# Reviewing a minibinder against a DUF2703 domain protein

The starting design is a 63-residue helical minibinder that has no reliably modelled position on its target, a DUF2703 domain-containing protein from a Hydrogenedentes bacterium.

Target sequence: MQIRLLIFKGCPSGPKAEQVLKEVLEEEGIKDPIEIIDVPDMETAIREHFLGSPTIQINGRDIEESRQHDAPCYGCRIYRTPEGDSGVPPKELIRSAIRKASDGNN

Starting design: SLEEQERQLKGFFLETGVDFDKAKKLSADEQIKLIDEAKEEYGFPDALIMTKKEAVEIFDRLR

A model of the two together, with the target as the first chain:
């Protein structure tokens, strides 16, 4: 499966999201590499369907299904978690997207 | 849109560890200074720059 992590330079949640993503991939037994994409401007954000930093895509689809058709934006992304708003996607959001991709329904 | 700008500003302060509710109570000049200092501290891209007018309008609406 194709795994992409899109971030802008300096984003504090970028390295944290990479670590969380690596942990979930290991837990799920996924060996596919993480493709880290630096997004330097709005033109790149439009081309790559960037929804703010960090964005995680599995096989070209955003892990947050409800936002899959949102317009690209260049900014800091907020994820809603059981603990509150966070700049880092929760493991369950990532795990759900990976499992959907593994089932071949994605 | 102003809702999108509000979300971006909230995300910006979430990322930089500044209490967004406290930032809303600051003067416009203080708010812009916080934004500029955070951009310099973290090395954010120039494309992430918000105009002084945009920031003031967003905070004014949130007060």
């Amino acid at each position: 499966m194709q795994i992409r992590l899109l971030i802008f330079k300096g984003c504090p949640s970028g390295p944290k999201a990479e670590q969380v993503l690596k942990e979930v991939l290991e837990e799920e037994g996924i060996k596919d590499p993480i493709e880290i994409i630096d997004v330097p401007d709005m033109e790149t954000a439009i081309r790559e369907h960037f929804l703010g930093s960090p964005t995680i895509q599995i096989n070209g689809r955003d892990i947050e299904e409800s936002r899959q058709h949102d317009a690209p934006c260049y900014g800091c992304r907020i994820y809603r978690t059981p603990e509150g708003d966070s700049g880092v996607p929760p493991k369950e959001l990532i795990r759900s997207a990976i499992r959907k991709a593994s089932d071949g329904n994605n | 849109s102003l809702e999108e700008q509000e979300r971006q500003l909230k995300g910006f302060f979430l990322e930089t560890g500044v209490d967004f509710d406290k930032a809303k109570k600051l003067s416009a000049d203080e708010q812009i200074k916080l934004i500029d200092e955070a951009k310099e501290e973290y090395g954010f891209p120039d494309a992430l720059i918000m105009t002084k007018k945009e920031a003031v309008e967003i905070f004014d609406r949130l007060r």

Nothing here is measured in a lab: both the structures and the effect of each change come from computer prediction. Each candidate is built on the working design, the best so far, and replaces it only if predicted to bind better. Every change is in the binder.

## The first helix, with the third helix and nearby loop

The first candidate changes Glu15 to Leu in the first helix. With the starting design unplaced, the glutamate has no known partner. This variant is predicted to bind the target less tightly than the working design. Its own placement is also uncertain, so we can only infer that the lost charge or hydrogen bonding matters.

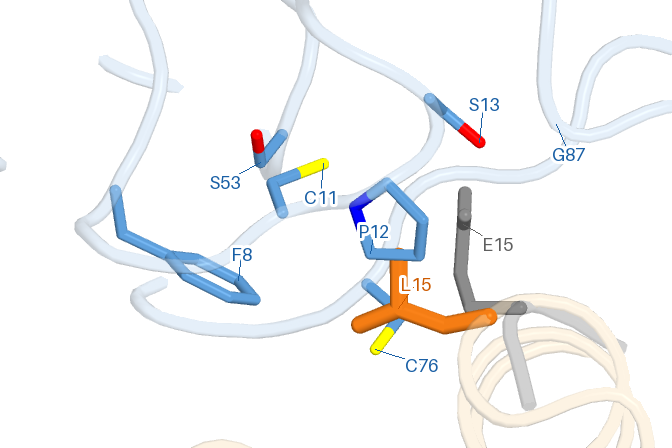
Glu15 to Leu near target Pro12, Ser13 and Cys76, with the old side chain in gray, the new one in orange and target residues in blue. These views use one predicted model apiece and draw its polar contacts as dashes; the text counts only contacts that most of the models share.

Phe12 to Gly strips a large side chain, with no established target contact, from the same helix. The computed result is a loss in affinity. No dependable pose emerges, but glycine offers little to pack against and tends to loosen helices, which may be the cost.

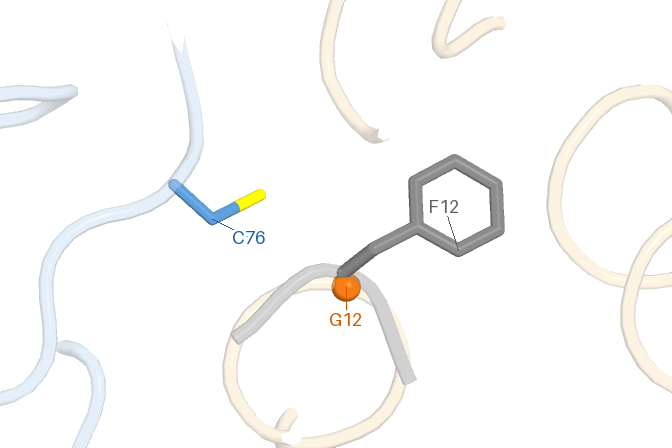
Phe12 to Gly, shown with target Cys76.

The next candidate combines Gln8 to Leu in the first helix with Gln31 to Met and Ile32 to Lys in the third, none of which has an assignable partner. The predicted interaction is neither stronger nor weaker. The binder remains unplaced, and the changes are set aside.

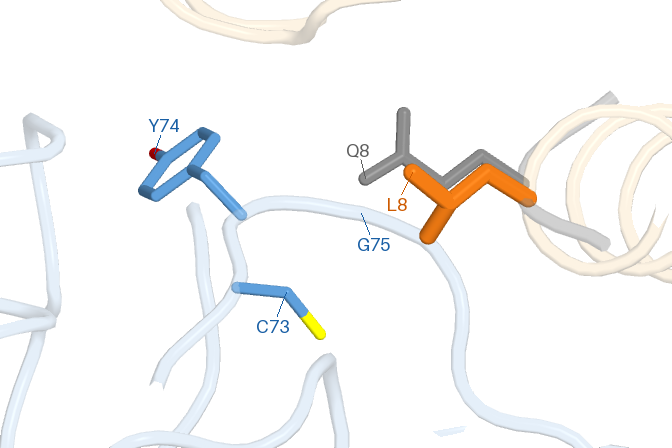
Gln8 to Leu beside target Cys73, Tyr74 and Gly75.

Gln5 to Ala shortens a polar residue near the start of the first helix, again without known contacts. This variant is expected to bind about as well as the working design. Alanine suits a helix, but the pose stays unresolved and the change is not kept.

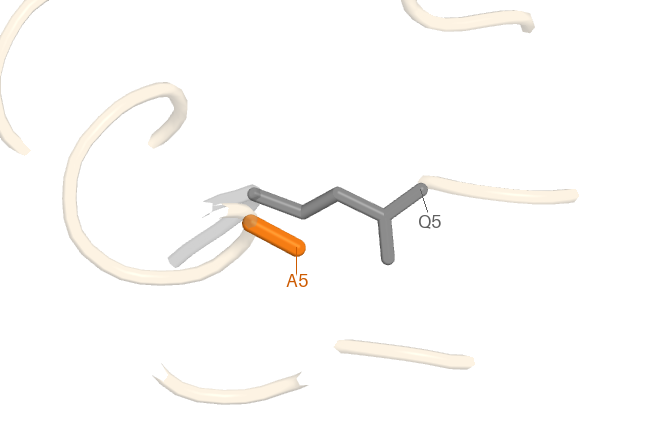
Gln5 to Ala, with no target residue close enough to be drawn.

Lys10 to Asp, Leu14 to Ile and Glu15 to Tyr together alter a stretch of the first helix whose partners are unknown. Predicted affinity declines. There are no trustworthy contacts to explain this, although aspartate and isoleucine both favor helices less than the residues they replace.

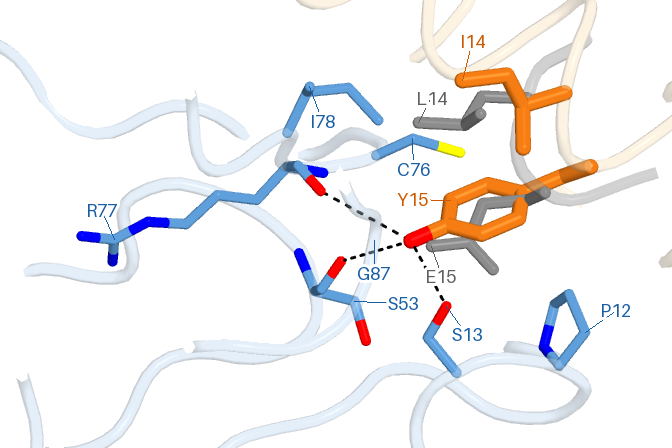
Glu15 to Tyr and Leu14 to Ile near target Ser13, Cys76 and Ile78.

Another candidate joins Phe12 to Val and Glu15 to Arg with Phe44 to Tyr, in the loop after the third helix. None of the original residues has a defined contact. The variant is predicted to bind less tightly than the working design. Its pose is unreliable, so the charge reversal cannot be separated from the two aromatic substitutions.

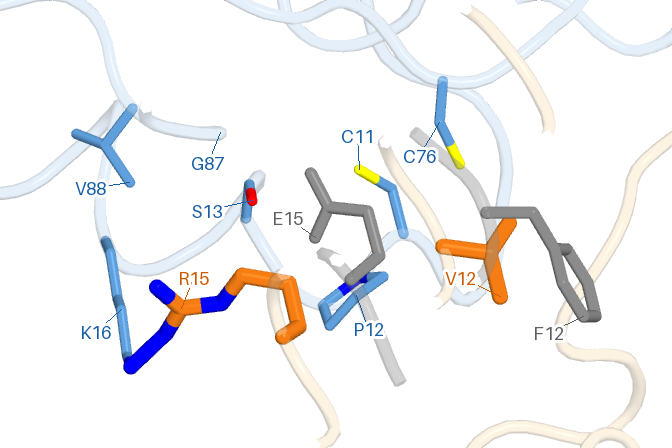
Glu15 to Arg and Phe12 to Val near target Ser13, Lys16 and Cys76.

Glu15 to Asp comes with Tyr42 to Asp, in the third helix, and Phe44 to Gln, all at positions without assigned partners. The model returns a loss in affinity and no settled placement. The charge at position 15 survives, but a shorter reach there or the removal of two aromatic rings could be responsible.

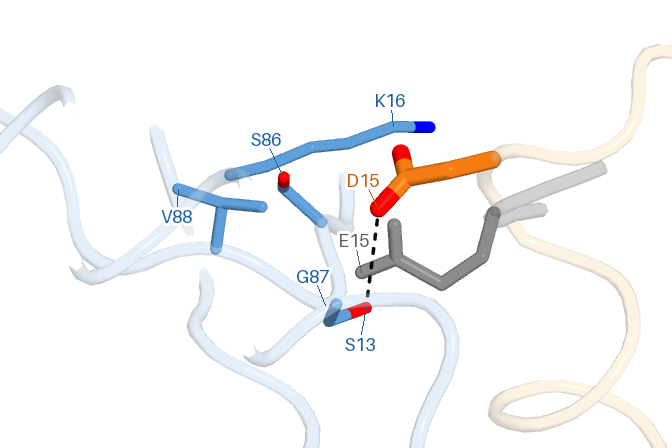
Glu15 to Asp near target Ser13, Lys16 and Gly87, with the old binder laid onto the new pose.

Glu4 to Gln, Gly11 to Leu and Leu14 to Ala redistribute bulk along the first helix, where contacts are still undefined. The predicted interaction becomes weaker. Leucine may be too large at position 11, or alanine too small at 14, but the uncertain pose cannot confirm either.

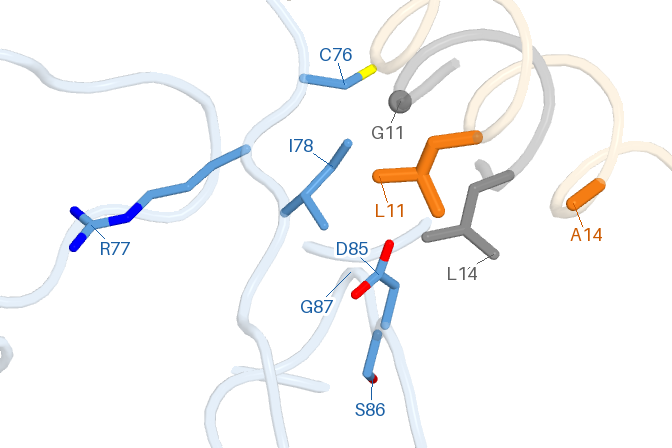
Leu14 to Ala and Gly11 to Leu near target Cys76, Ile78 and Asp85.

## Around position 10 and along the fourth helix

The working design is still the starting sequence. Lys10 to Arg keeps the positive charge at a position with no established partner. This variant is expected to bind about as well as the working design. The arginine just grazes target Ile78, apparently too little to matter, and is not adopted.

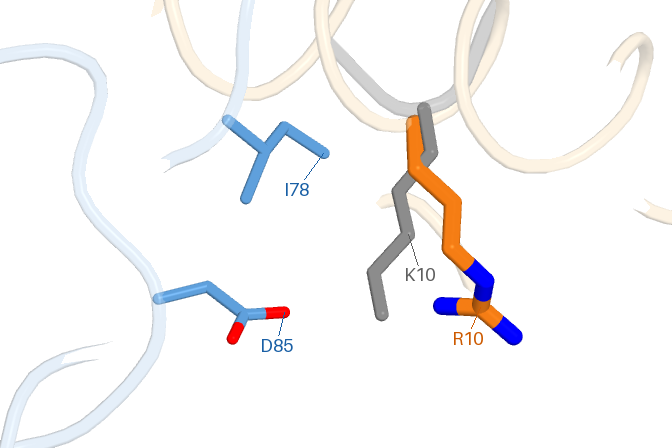
Lys10 to Arg, shown with target Ile78 and Asp85.

Lys10 to Tyr puts an aromatic ring in place of the same unassigned lysine. Predicted affinity holds steady. The tyrosine rests against target Ile78 and Asp85 and hydrogen-bonds to the aspartate. A greasy ring with a polar tip suits that pair, yet seems insufficient alone, and the working design stays as it is.

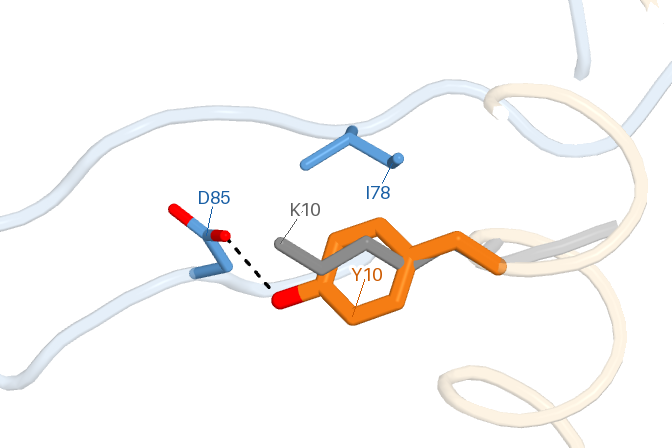
Lys10 to Tyr, shown with target Ile78 and Asp85.

Lys10 to Ile is combined with Ala47 to Val and Leu48 to Trp in the fourth helix, none with known contacts beforehand. The variant is predicted to bind less tightly than the working design. It finds no dependable position. Crowding by the larger fourth-helix residues is one possibility, but no change is isolated.

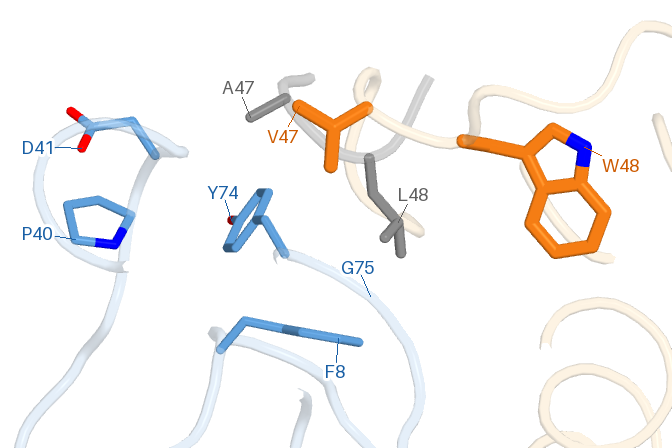
Ala47 to Val and Leu48 to Trp near target Phe8, Asp41 and Tyr74.

Gly11 to Ser, Tyr42 to Arg and Leu48 to Ile touch three helices, again at residues with no defined partners. The calculation gives a loss in affinity. The binder's placement remains doubtful, so contacts offer no explanation.

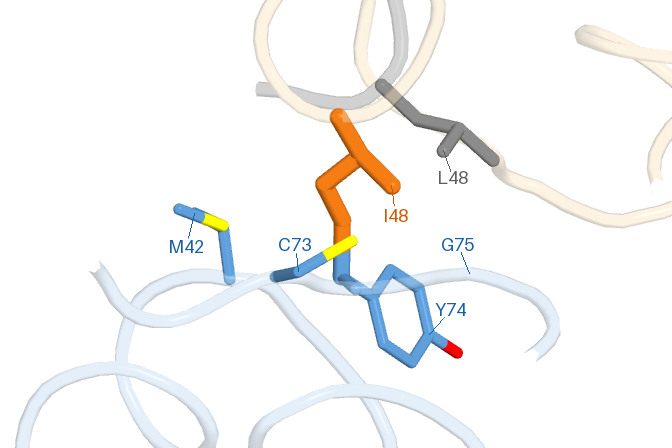
Leu48 to Ile near target Met42, Tyr74 and Gly75, with the old binder laid onto the new pose.

Leu14 to Ile and Glu15 to Tyr return, now with Ala47 to Ser, and the original residues still lack assignable contacts. The interaction is predicted to be weaker, and the pose is unresolved. Both candidates with this first-helix pair fare worse, which casts suspicion on the pair without singling out either member.

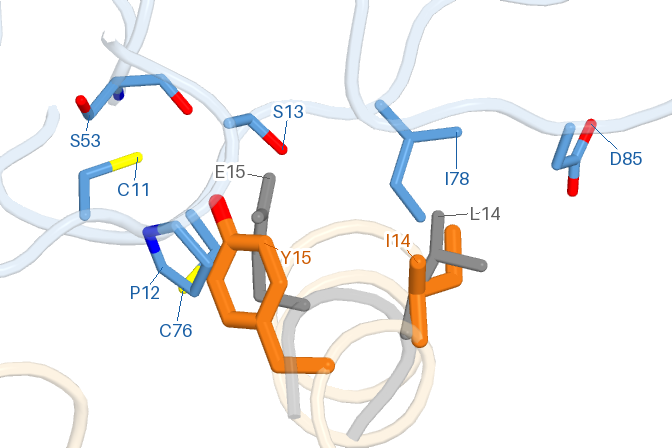
Glu15 to Tyr and Leu14 to Ile near target Pro12, Ser13, Cys76 and Ile78.

Lys10 to Tyr, Gly11 to Ala and Leu14 to Phe replace three residues on one side of the first helix, none with an established partner. This variant is expected to bind more avidly, and it becomes the working design.

Binder Tyr10 again meets target Ile78 and hydrogen-bonds to Asp85. Binder Ala11 nestles against target Cys76 and Ile78, while Phe14 covers target Ile78, Asp85 and Ser86. The likely reason is that all three gather around one hydrophobic target side chain, and alanine may also steady the helix. Since tyrosine alone makes no predicted difference, one or both of the other changes appear necessary, but their shares are unknown.

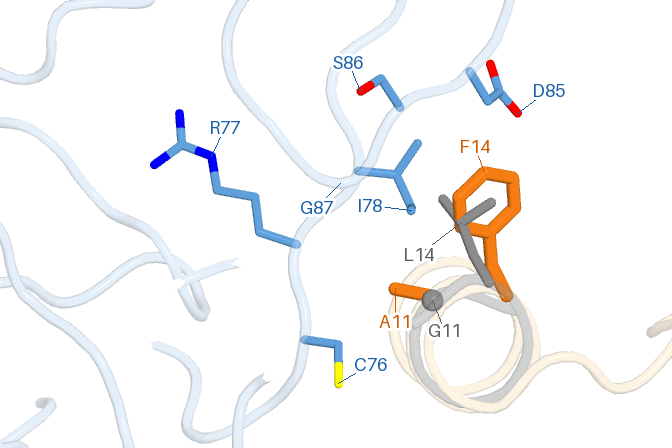
Leu14 to Phe and Gly11 to Ala near target Cys76, Ile78, Asp85 and Ser86.

## The fourth helix and position 15

Thr51 to Val replaces a hydroxyl with a methyl at a fourth-helix position that has no consistent target contact. Predicted affinity holds steady. The valine finds no regular partner either, which may be why. Elsewhere, binder Gln8 loses its packing against target Cys73, and binder Tyr10 its packing against Asp85. The change is not kept.

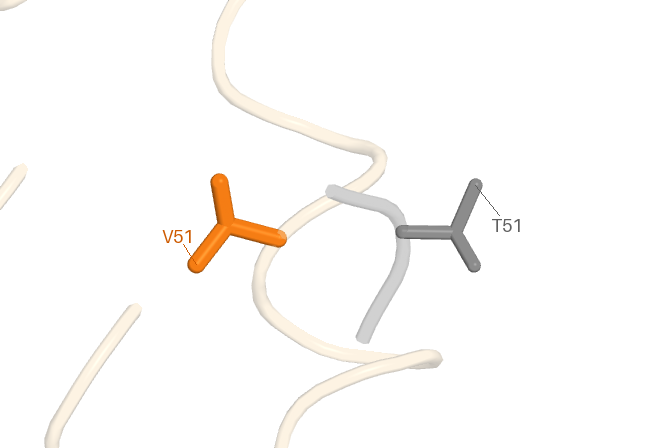
Thr51 to Val, with the old binder laid onto the new pose and no target residue close enough to be drawn.

Glu15 to His alters a residue that now hydrogen-bonds to target Ser13 and lies against Cys76. The variant is predicted to bind about as well as the working design. Histidine retains both contacts, reaches target Gly87 and hydrogen-bonds to the backbone of target Arg77. Binder Arg7 also ceases to sit near the like-charged target Arg67.

These apparent advantages bring no predicted gain, so glutamate stays. A negative charge seems dispensable here, whereas a polar group at the proper reach may matter. That would fit the earlier candidates with leucine, tyrosine, arginine or aspartate, though only leucine is tested alone.

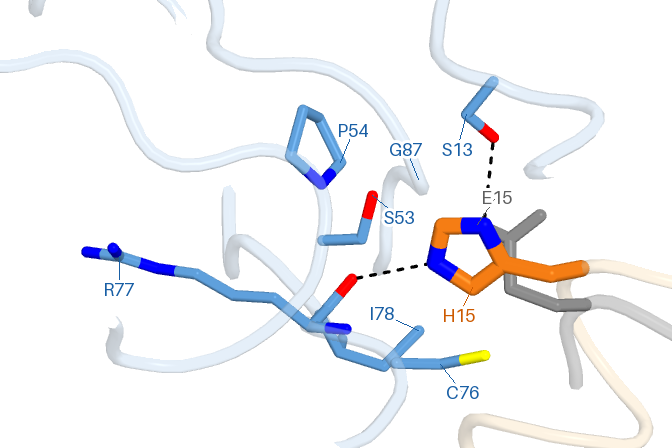
Glu15 to His near target Ser13, Cys76, Arg77 and Gly87.

Gln5 to Ala, Ile32 to Met and Thr51 to Val involve three helices, and none of the old residues contacts the target consistently. The computed result is a large gain in affinity, and all three changes enter the working design.

Binder Ala5 and Met32 still have no regular partner, and Val51 only brushes target Tyr74. Binder Lys52 gains a hydrogen bond to the backbone of that tyrosine. Meanwhile, binder Arg7 is no longer near target Arg67, and binder Gln8 leaves target Cys73. These modest differences do not explain so large an effect, though a subtle reseating of the helices might. Ala5 and Val51 are each predicted to be neutral alone, Ala5 on the starting sequence, but Met32 is never isolated, so the credit belongs to the combination.

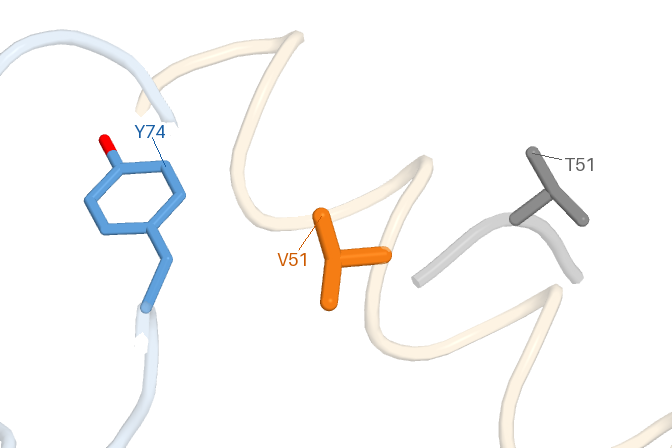
Thr51 to Val beside target Tyr74, with the old binder laid onto the new pose.

Lys52 to Ile replaces the fourth-helix residue that hydrogen-bonds to the backbone of target Tyr74. The predicted interaction becomes stronger, and the change is carried forward. Isoleucine has no consistent target contact of its own, but binder Ala47 now lies against target Tyr74 and binder Leu48 against Gly75. The benefit is probably indirect: without the long, charged lysine, the helix may settle more closely, outweighing the lost hydrogen bond.

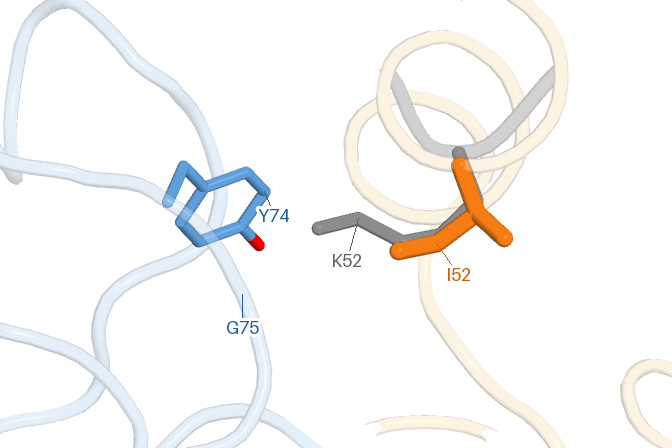
Lys52 to Ile, shown with target Tyr74 and Gly75.

Phe44 to Thr, Ala47 to Lys and Leu48 to Met reshape the loop and fourth helix. Beforehand, binder Phe44 covers target Phe8, Gly10 and Pro12, Ala47 sits against target Asp41 and Tyr74, and Leu48 meets target Phe8, Tyr74 and Gly75. This variant is expected to bind less avidly than the working design, and it is set aside.

Binder Thr44 makes only glancing contact with target Phe8 and Lys9. Binder Lys47 forms a salt bridge with target Asp41 but gives up Tyr74, while Met48 keeps leucine's partners. The salt bridge plausibly fails to repay the lost nonpolar packing, although the three effects cannot be separated.

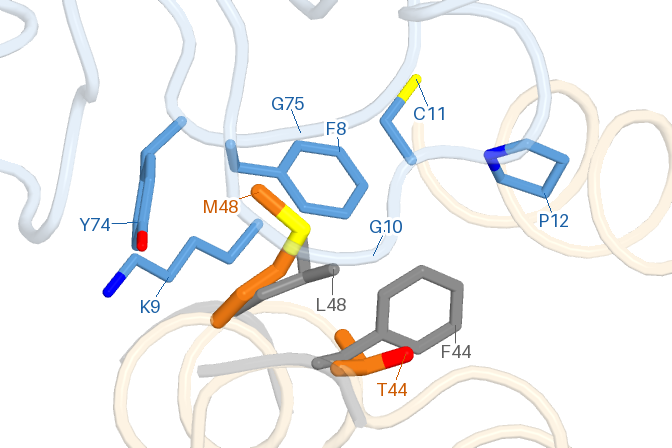
Leu48 to Met and Phe44 to Thr near target Phe8, Pro12, Tyr74 and Gly75.

## The whole interface

The best design carries Gln5 to Ala, Lys10 to Tyr, Gly11 to Ala, Leu14 to Phe, Ile32 to Met, Thr51 to Val and Lys52 to Ile. It is predicted to bind far better than the start, with a confidently modelled interface.

Final design: SLEEAERQLYAFFFETGVDFDKAKKLSADEQMKLIDEAKEEYGFPDALIMVIKEAVEIFDRLR

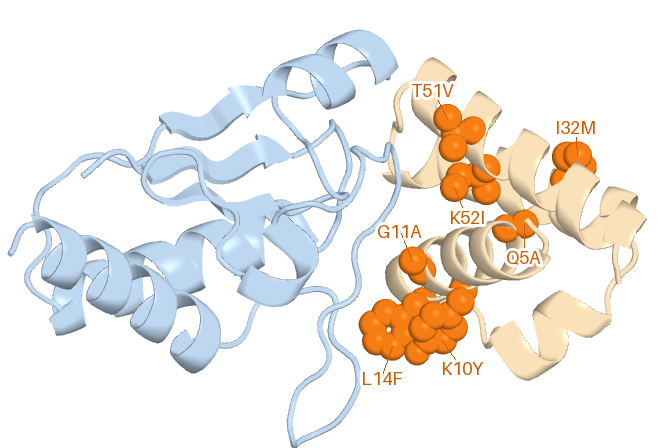
The whole final complex, with the target in pale blue, the binder in pale orange and side chains that differ from the start as orange spheres.

The modelled site consists almost entirely of target loops. Around target Cys76, Ile78 and Asp85, the predictions favor a first helix with a hydrogen-bonding aromatic at binder position 10, a small alanine at 11 and a broad hydrophobic ring at 14, taken together. Binder position 15 favors a polar side chain that reaches the target's helical Ser13, with glutamate and histidine doing equally well.

Across the rest of the site, the predictions favor nonpolar cover. Binder Tyr42 lies against target Pro12, Phe44 against target Phe8, Gly10 and Pro12, and Pro45 against target Phe8 and Lys9. Binder Ala47, Leu48 and Val51 gather around target Tyr74, with small or medium aliphatic side chains. Isoleucine is preferred to lysine at binder position 52, although it has no lasting contact itself.

The predictions argue against glycine at binder position 12 and leucine at 15. More tentatively, since these changes come in groups, they discourage removing the aromatic rings at 42 and 44 or enlarging Ala47. On this target, they favor close packing around Phe8, Pro12, Tyr74 and Ile78 over an extra hydrogen bond or salt bridge gained at its expense.